The target is the chaperone NapD from Cellvibrio.

Target sequence: MQSKIIATELLNAPPTHLHIASFIAHVRPEKMAALKVWLTDLQQMEIHAENEQGKLVLVTESNNEQQILHLLDELRAQAGVLNAALVYHEQIDLDELAAEEQL

Starting nanobody (numbered sequentially, not by an antibody scheme): QLQLVESGGGLVQAGGSMRLSCAASGFEQILSMGWHRQAPGKQRELVAKIAIKTIVYDDSVKGRFTISRDNTKNTVYLQMNSLKVEDTAVYYCAALQLTFDSAPEYWGQGTQVTVSS

Backbone model:
């Protein structure tokens, strides 16, 4: 990385990384509806897939890897979540790329 | 059988426009789709990617290229405007399928884009 970043640019610099992650959660079936309400209210994770055994595949993006770990901890703490694990993580370096939100 | 099929490539004059399409068939759920390109003698490089809610572009194409996705058809598009000779390459579609136990990535066979001056 270049050391030419001026202090003002550092204060307003665009993010340098995009992280895409997925979690698998095993959830008690009777607690699934309440968990989905919580996920909807949180708005930081999306349900990508679900099966009849109570598995959820959840996906999230962040510019901050620590936020991904924080979300996993919060997910693990919800009632009815028997376990949850990070099962996919991709880091995209934005040094030569531009990023924008989908509409 | 899972397939990604690119179309829309060809010959175009510099300053012109072209639209690439990539249709995905046989996929259950696709997390993200994108375009890469490989110019002669160069390594394959990312051009544009639709992740979950973020679109990523290579700096050299930002403002000229637009990626979009039609979820009802599992199809991704690349609208390429103000084409330059340096955009000449084979363009490849890629898709990430996320399952309950893996995250395989699939690639198309590529479509040639040639920009003449």
């Amino acid at each position: 990385m270049q050391s030419k970043i001026i202090a003002t640019e550092l204060l307003n610099a665009p993010p340098t990384h995009l992280h895409i992650a997925s979690f698998i959660a095993h959830v008690r079936p009777e607690k699934m509806a309440a968990l989905k309400v919580w996920l909807t209210d949180l708005q930081q994770m999306e349900i990508h897939a679900e099966n009849e055994q109570g598995k959820l595949v959840l996906v999230t993006e962040s510019n901050n890897e620590q936020q991904i770990l924080h979300l996993l901890d919060e997910l693990r703490a919800q009632a009815g979540v028997l376990n949850a694990a990070l099962v996919y993580h991709e880091q995209i370096d934005l040094d030569e790329l531009a990023a924008e939100e989908q509409l | 059988q899972l397939q990604l099929v690119e179309s829309g490539g060809g010959l175009v004059q510099a300053g012109g426009s072209m639209r690439l399409s990539c249709a995905a068939s046989g996929f259950e759920q696709i997390l993200s789709m994108g375009w890469h390109r490989q110019a002669p003698g160069k390594q394959r490089e990312l051009v544009a990617k639709i992740a979950i809610k973020t679109i990523v572009y290579d700096d050299s194409v930002k403002g000229r290229f637009t990626i979009s996705r039609d979820n009802t058809k599992n199809t991704v598009y690349l609208q390429m405007n103000s084409l330059k000779v340096e955009d000449t390459a084979v363009y490849y579609c890629a898709a990430l399928q996320l399952t309950f136990d893996s995250a395989p990535e699939y690639w198309g066979q590529g479509t040639q884009v040639t920009v003449s001056s």

Every structure and binding effect here is a computed prediction, presumably a reasonable guess, and none has been measured.

The first design combines L31M in CDR1 with A51Y in CDR2, and it ranks better than the starting nanobody. Binder L31 lies against target H48 and V59, whereas methionine reaches I20, V59 and Y88. Binder A51 touches only target I20, and tyrosine extends that to E90 and I92, with a hydrogen bond to E90. Fuller coverage of these mostly hydrophobic strand residues probably helps, though either substitution could be responsible. This design becomes the template for further changes.

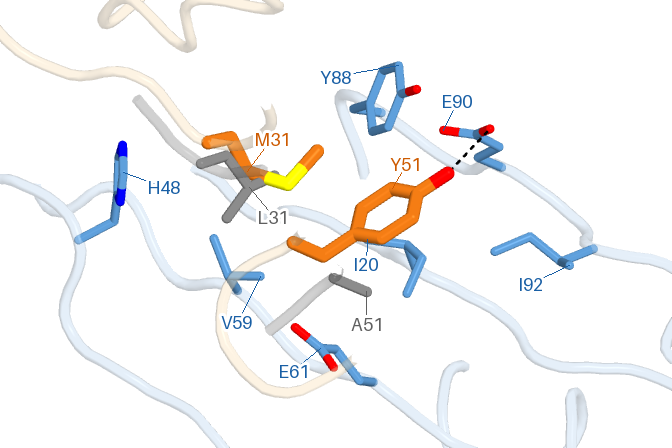
A51Y and L31M near target I20, V59, Y88, E90 and I92, with old side chains gray, new ones orange and target residues blue. Only one of the repeated predictions is pictured each time, with dashes for its possible hydrogen bonds; some don't hold up in repeat predictions, and the text doesn't count them.

Adding I52R and D101E leaves the ranking about the same. The arginine keeps isoleucine's packing against target E46 and V59 and adds a salt bridge to E46, but the backbone hydrogen bonds from this position to target E61 and Q102 disappear. Either acid at binder position 101 only grazes target I24. Gains and losses may cancel, and the template stays.

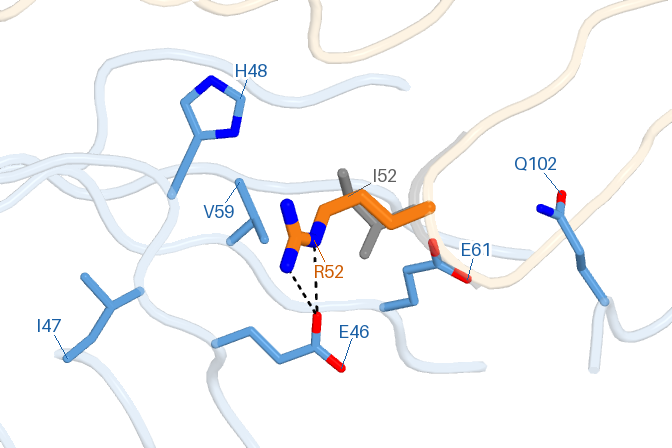
I52R beside target E46, V59, E61 and Q102.

Pairing I52R with Y51I gives stronger predicted binding. Binder I51 gives up the tyrosine's hydrogen bonds but still covers target I20, E90 and I92. The nanobody shifts, and its R52 now forms salt bridges with both target E46 and E61 while resting on V59. Binder D101 also pairs with target K55. Arginine suits a hydrophobic spot flanked by acids, and the smaller neighbor may let it reach both charges. This is the new template, carrying M31, I51 and R52.

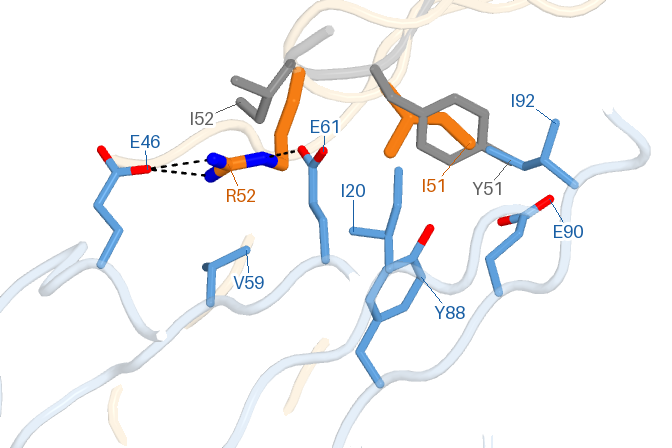
Y51I and I52R near target I20, E46, E61, E90 and I92, with the old binder laid onto the new pose.

With V56F, T99Y and F100D, the design ranks far worse. In the template, binder V56 touches target I92, T99 skims target I24 and V57, and F100 in CDR3 nestles among target A49, E50, N51, K55 and V57. The variant cannot be placed reliably, so its contacts are unknown. Replacing a well-packed ring with a negative charge near target E50 is a plausible cause, but the other substitutions may contribute.

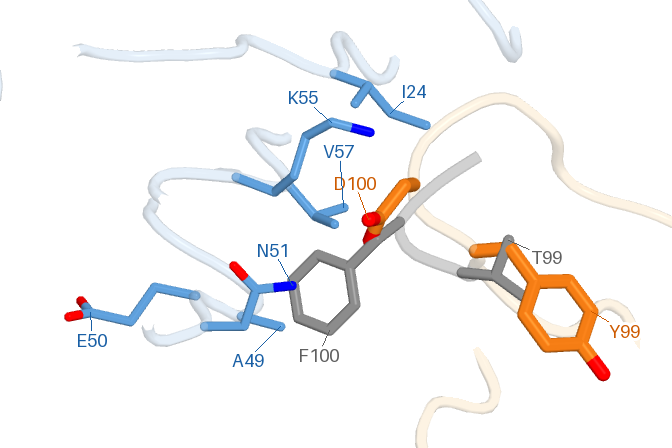
F100D and T99Y near target I24, E50, K55 and V57, with the variant laid onto the template's pose.

Q29L plus V56I makes no real difference to the ranking. Binder L29 adds target A49 to the H48 contact that glutamine makes, and I56 sits on target I92 just as valine does. The pose moves, separating binder T54 from target L18 and binder L98 from target H48, which may offset the extra packing. Neither substitution is kept.

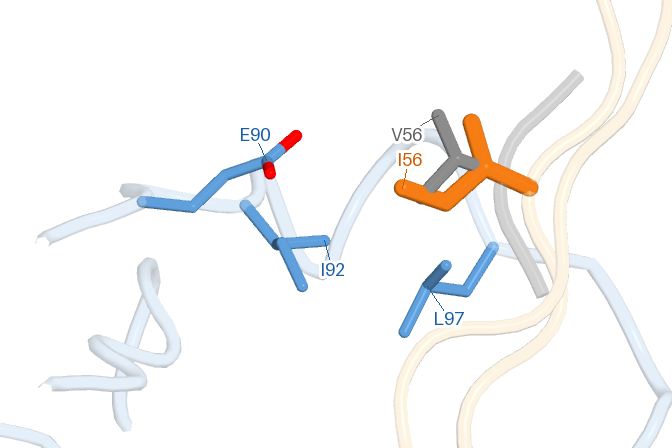
V56I with target E90, I92 and L97.

Predicted binding is far weaker with L96Y and F100Q. The template's L96 leans on target Y88 and its F100 fills the patch around target V57, while the variant has no dependable pose to compare. A flexible polar amide is probably a poor stand-in for the phenyl ring, although the tyrosine's effect cannot be separated out.

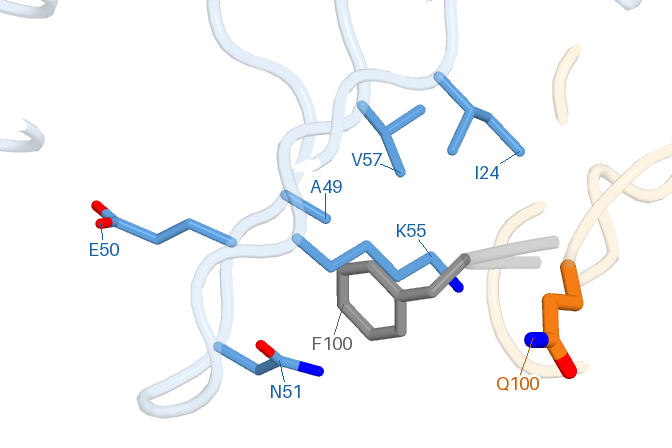
F100Q among target A49, E50, N51, K55 and V57.

The next design, L98K with S102L, ranks far worse than the template. Binder L98 normally tucks against target S22, H48 and V57, while S102 hardly reaches target I24. Again no trustworthy pose emerges. One likely problem is the cost of pulling a charged lysine out of water into a site with no acid among those neighbors.

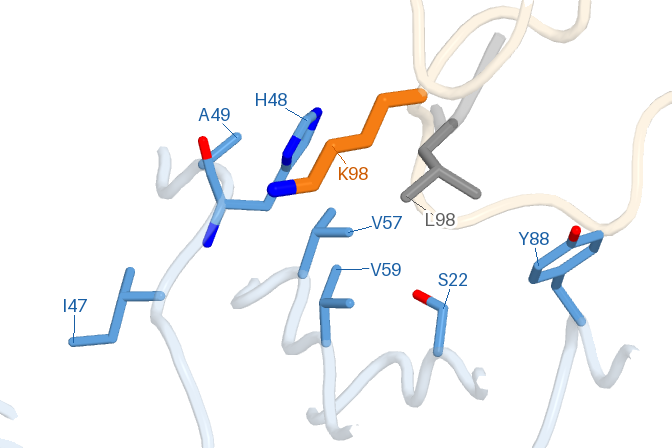
L98K near target S22, H48 and V57, with the variant laid onto the template's pose.

Y57F and L96K together weaken predicted binding. Neither aromatic residue at binder position 57 holds a consistent contact, and K96 lies against target Y88 as leucine does. The contacts do not explain the drop, though a charge may be less welcome there than a hydrophobic group.

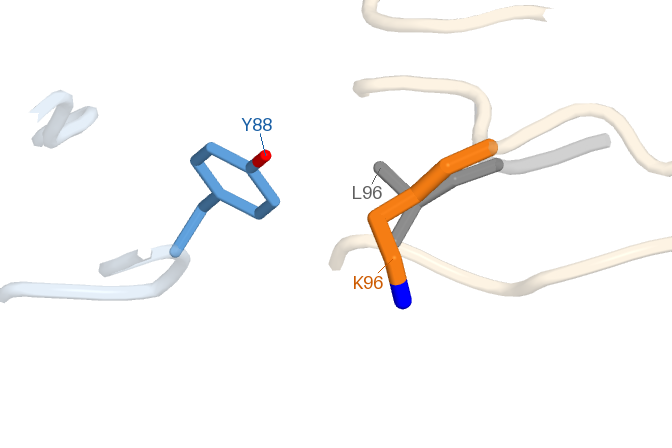
L96K next to target Y88.

A design with R52N and V56Y ranks far worse. Asparagine can hydrogen-bond to target E61, but it is short and neutral, and the arginine's salt bridges to target E46 and E61 and its packing on V59 are gone. Binder Y56 preserves the contact with target I92, so position 52 is the likelier source of the loss.

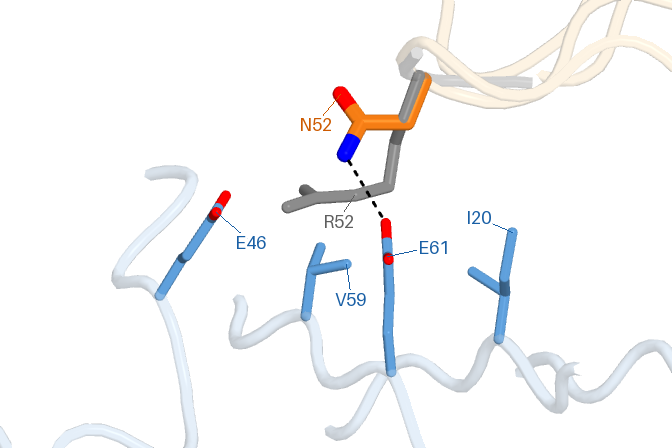
R52N with target I20, E46, V59 and E61.

Combining R52M, Q97D and T99R makes predicted binding much weaker. Methionine keeps the contact with target V59 but cannot pair with the acids. Binder position 97 still has no stable contact, and 99 remains at the fringe of target I24 and V57. In the shifted pose, binder K53 picks up a salt bridge to target E46, apparently too little to make up for the arginine.

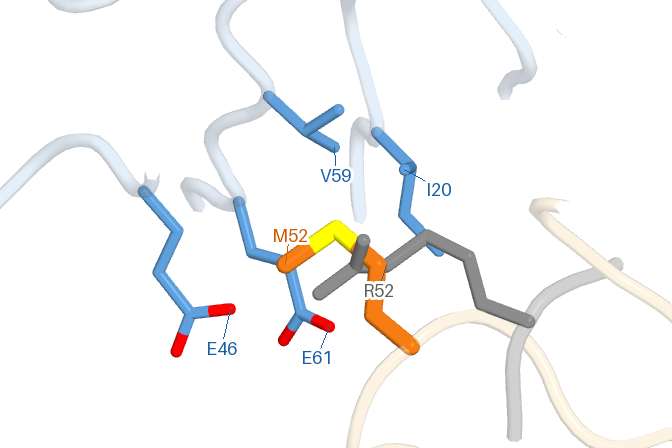
R52M beside target I20, E46, V59 and E61.

R52L, D101L and A103K yield a design that ranks worse. Binder L52 settles on target I20 and V59 without any salt bridge, L101 loses the aspartate's pairing with target K55, and K103 loses alanine's faint contact with target V87 and Y88. The pose also moves. New hydrophobic packing does not seem to repay the lost charge pairs.

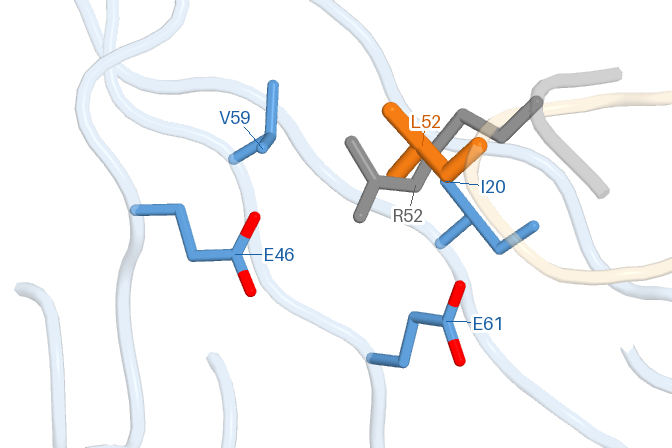
R52L among target I20, E46, V59 and E61.

With Q29Y, R52M and A103P, the ranking is far worse. Binder Y29 spans target H48 and A49, M52 touches target I20, V59 and E61, and P103 makes no lasting contact. As the nanobody shifts, its L98 leaves target S22 and H48. The missing arginine salt bridges are a common thread with the previous three designs, although none changes position 52 alone.

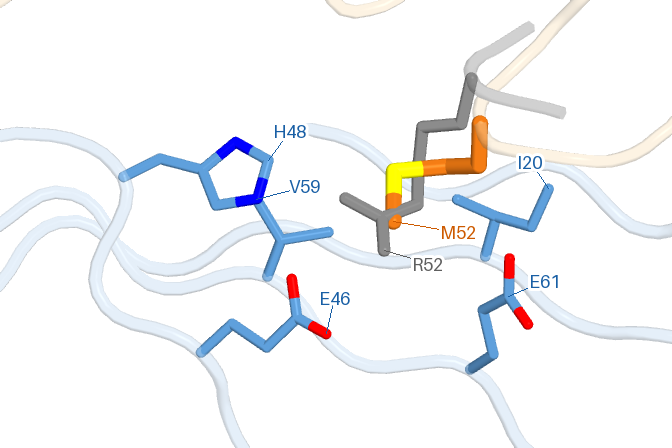
R52M near target I20, E46, H48, V59 and E61.

Next come I51V, F100L and S102T, and predicted binding is far weaker. Binder V51 no longer reaches target E90, and T102 loses serine's glancing contact with target I24. In the altered pose, binder L100 stays in the phenylalanine's patch but lacks both the packing on target V57 and the backbone hydrogen bond to K55. This suggests that hydrophobicity alone is not enough at position 100.

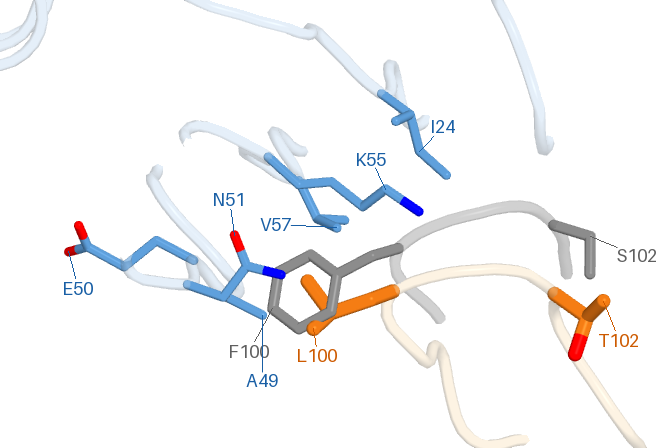
F100L and S102T with target I24, E50, N51, K55 and V57.

The pair F100W and A103I ranks far worse. Tryptophan touches the same target residues as phenylalanine but drops the backbone hydrogen bond to K55, while binder I103 presses more fully on target V87 and Y88. Elsewhere, binder I51 loses target E90 and binder L98 loses target S22. The added bulk may disturb how the loop sits, though these modest contact changes hardly account for so large a fall.

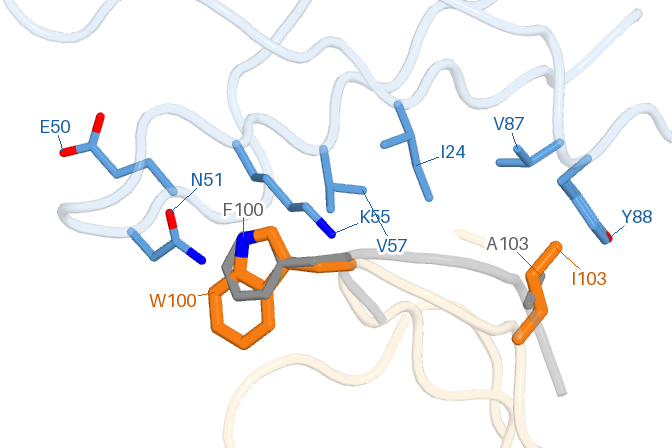
F100W and A103I near target N51, K55, V57, V87 and Y88.

L96F with L98Q ranks about level with the template. Binder F96 keeps the contact with target Y88. Binder Q98 leaves target H48 but stays against V57 and hydrogen-bonds to S22, and binder A103 draws closer to target V87 and Y88. A neutral polar residue thus seems tolerable at 98, perhaps because it finds a partner. The template is unchanged.

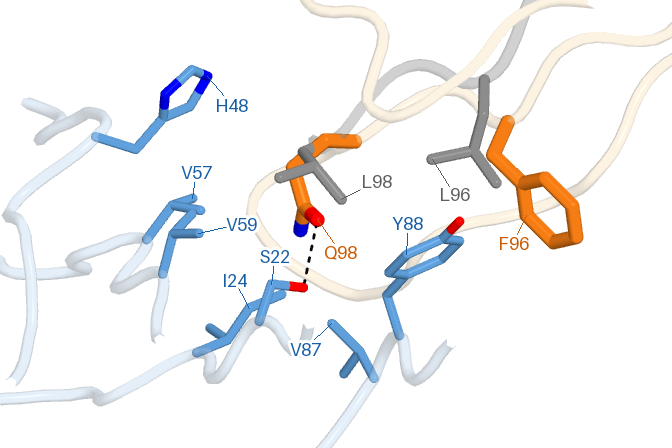
L98Q and L96F with target S22, H48, V57 and Y88.

Substituting I51F and F100V leaves predicted binding much weaker. Binder F51 keeps target I20 but trades E90 and I92 for E61, and V100 loses target A49 and the backbone hydrogen bond to K55. The pose shifts, and the salt bridge between binder D101 and target K55 breaks. Too much bulk at 51, too little at 100, or both could be at fault.

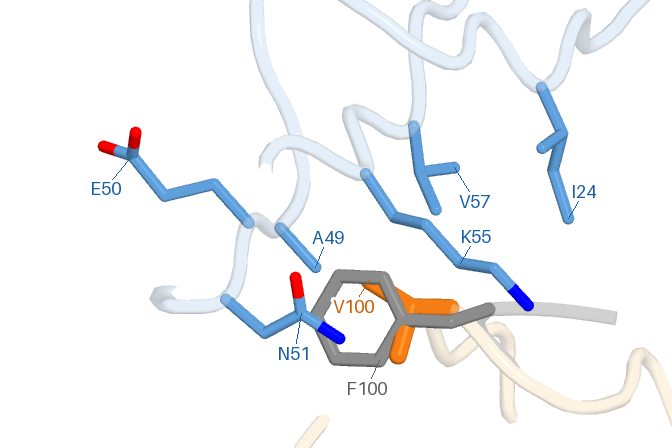
F100V among target A49, E50, N51, K55 and V57.

The CDR1 substitutions E28G, Q29L and M31L produce a design that ranks better. Binder position 28 has no stable contact before or after, L29 adds target A49 to H48, and L31 rests on target Y88 as methionine does. The pose adjusts, bringing binder A103 onto target Y88 and taking binder I51 off target E90. Q29L brought no gain alongside V56I, so its extra contact is an incomplete explanation. Glycine may free the loop or remove a charge repelled by this acidic target. All three substitutions enter the template.

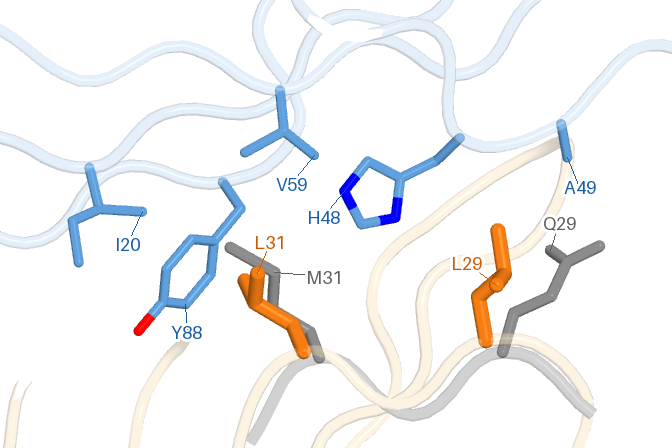
M31L and Q29L near target I20, H48, A49, V59 and Y88.

On that template, L31M with F100Q ranks far worse. Binder M31 adds target V59 to its Y88 contact, but Q100 retains only packing against target K55, losing the rest of the phenylalanine's patch and its backbone hydrogen bond. Since earlier templates accommodate M31, the glutamine is the more probable cause.

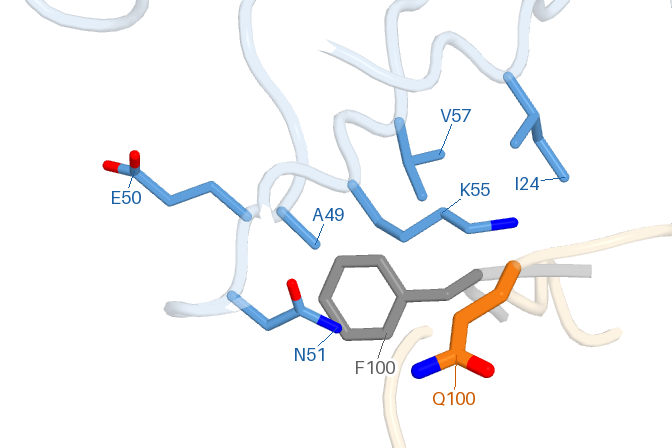
F100Q beside target A49, E50, N51, K55 and V57.

The best design overall carries E28G, Q29L, A51I and I52R relative to the start, with position 31 back to leucine. It ranks far better than the starting nanobody, and its interface is predicted with confidence.

Final sequence: QLQLVESGGGLVQAGGSMRLSCAASGFGLILSMGWHRQAPGKQRELVAKIIRKTIVYDDSVKGRFTISRDNTKNTVYLQMNSLKVEDTAVYYCAALQLTFDSAPEYWGQGTQVTVSS

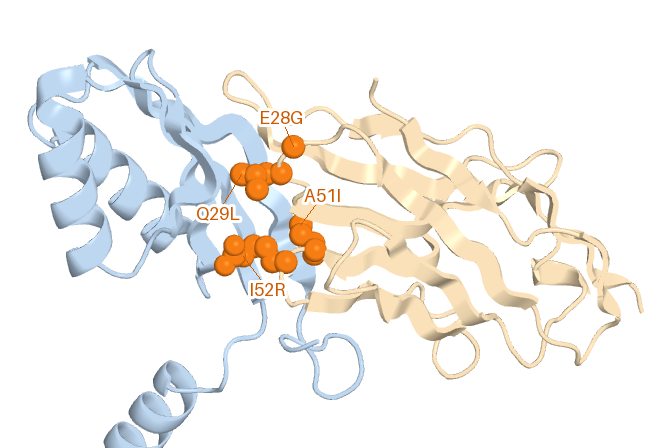
The whole final complex, with the target pale blue, the binder pale orange and the side chains that differ from the start as orange spheres.

Against NapD, the predictions favor hydrophobic coverage of the target's strands, supported by matched charges. The clearest preferences are for binder F100, fitted against target A49, E50, N51, K55 and V57, and binder R52, spanning target E46 and E61 over V59. Once they are present, every design replacing either ranks worse, though always with other substitutions alongside.

Around them, the favored binder has medium-sized hydrophobic side chains: L29 on target H48 and A49, I51 on target I20 and Y88, L31 and L96 on target Y88, V56 on target I92, and L98 on target S22 and V57. Binder K49 and D101 supply salt bridges to target E90 and K55, respectively. There appears to be room for isoleucine at binder position 56, and for F96 together with Q98.

The predictions argue against neutral replacements for binder R52, against smaller, polar or bulkier residues in place of F100, and against lysine at 96 or 98. Extra packing elsewhere is unlikely to compensate for losing the arginine's charge pairs or the phenylalanine's fit.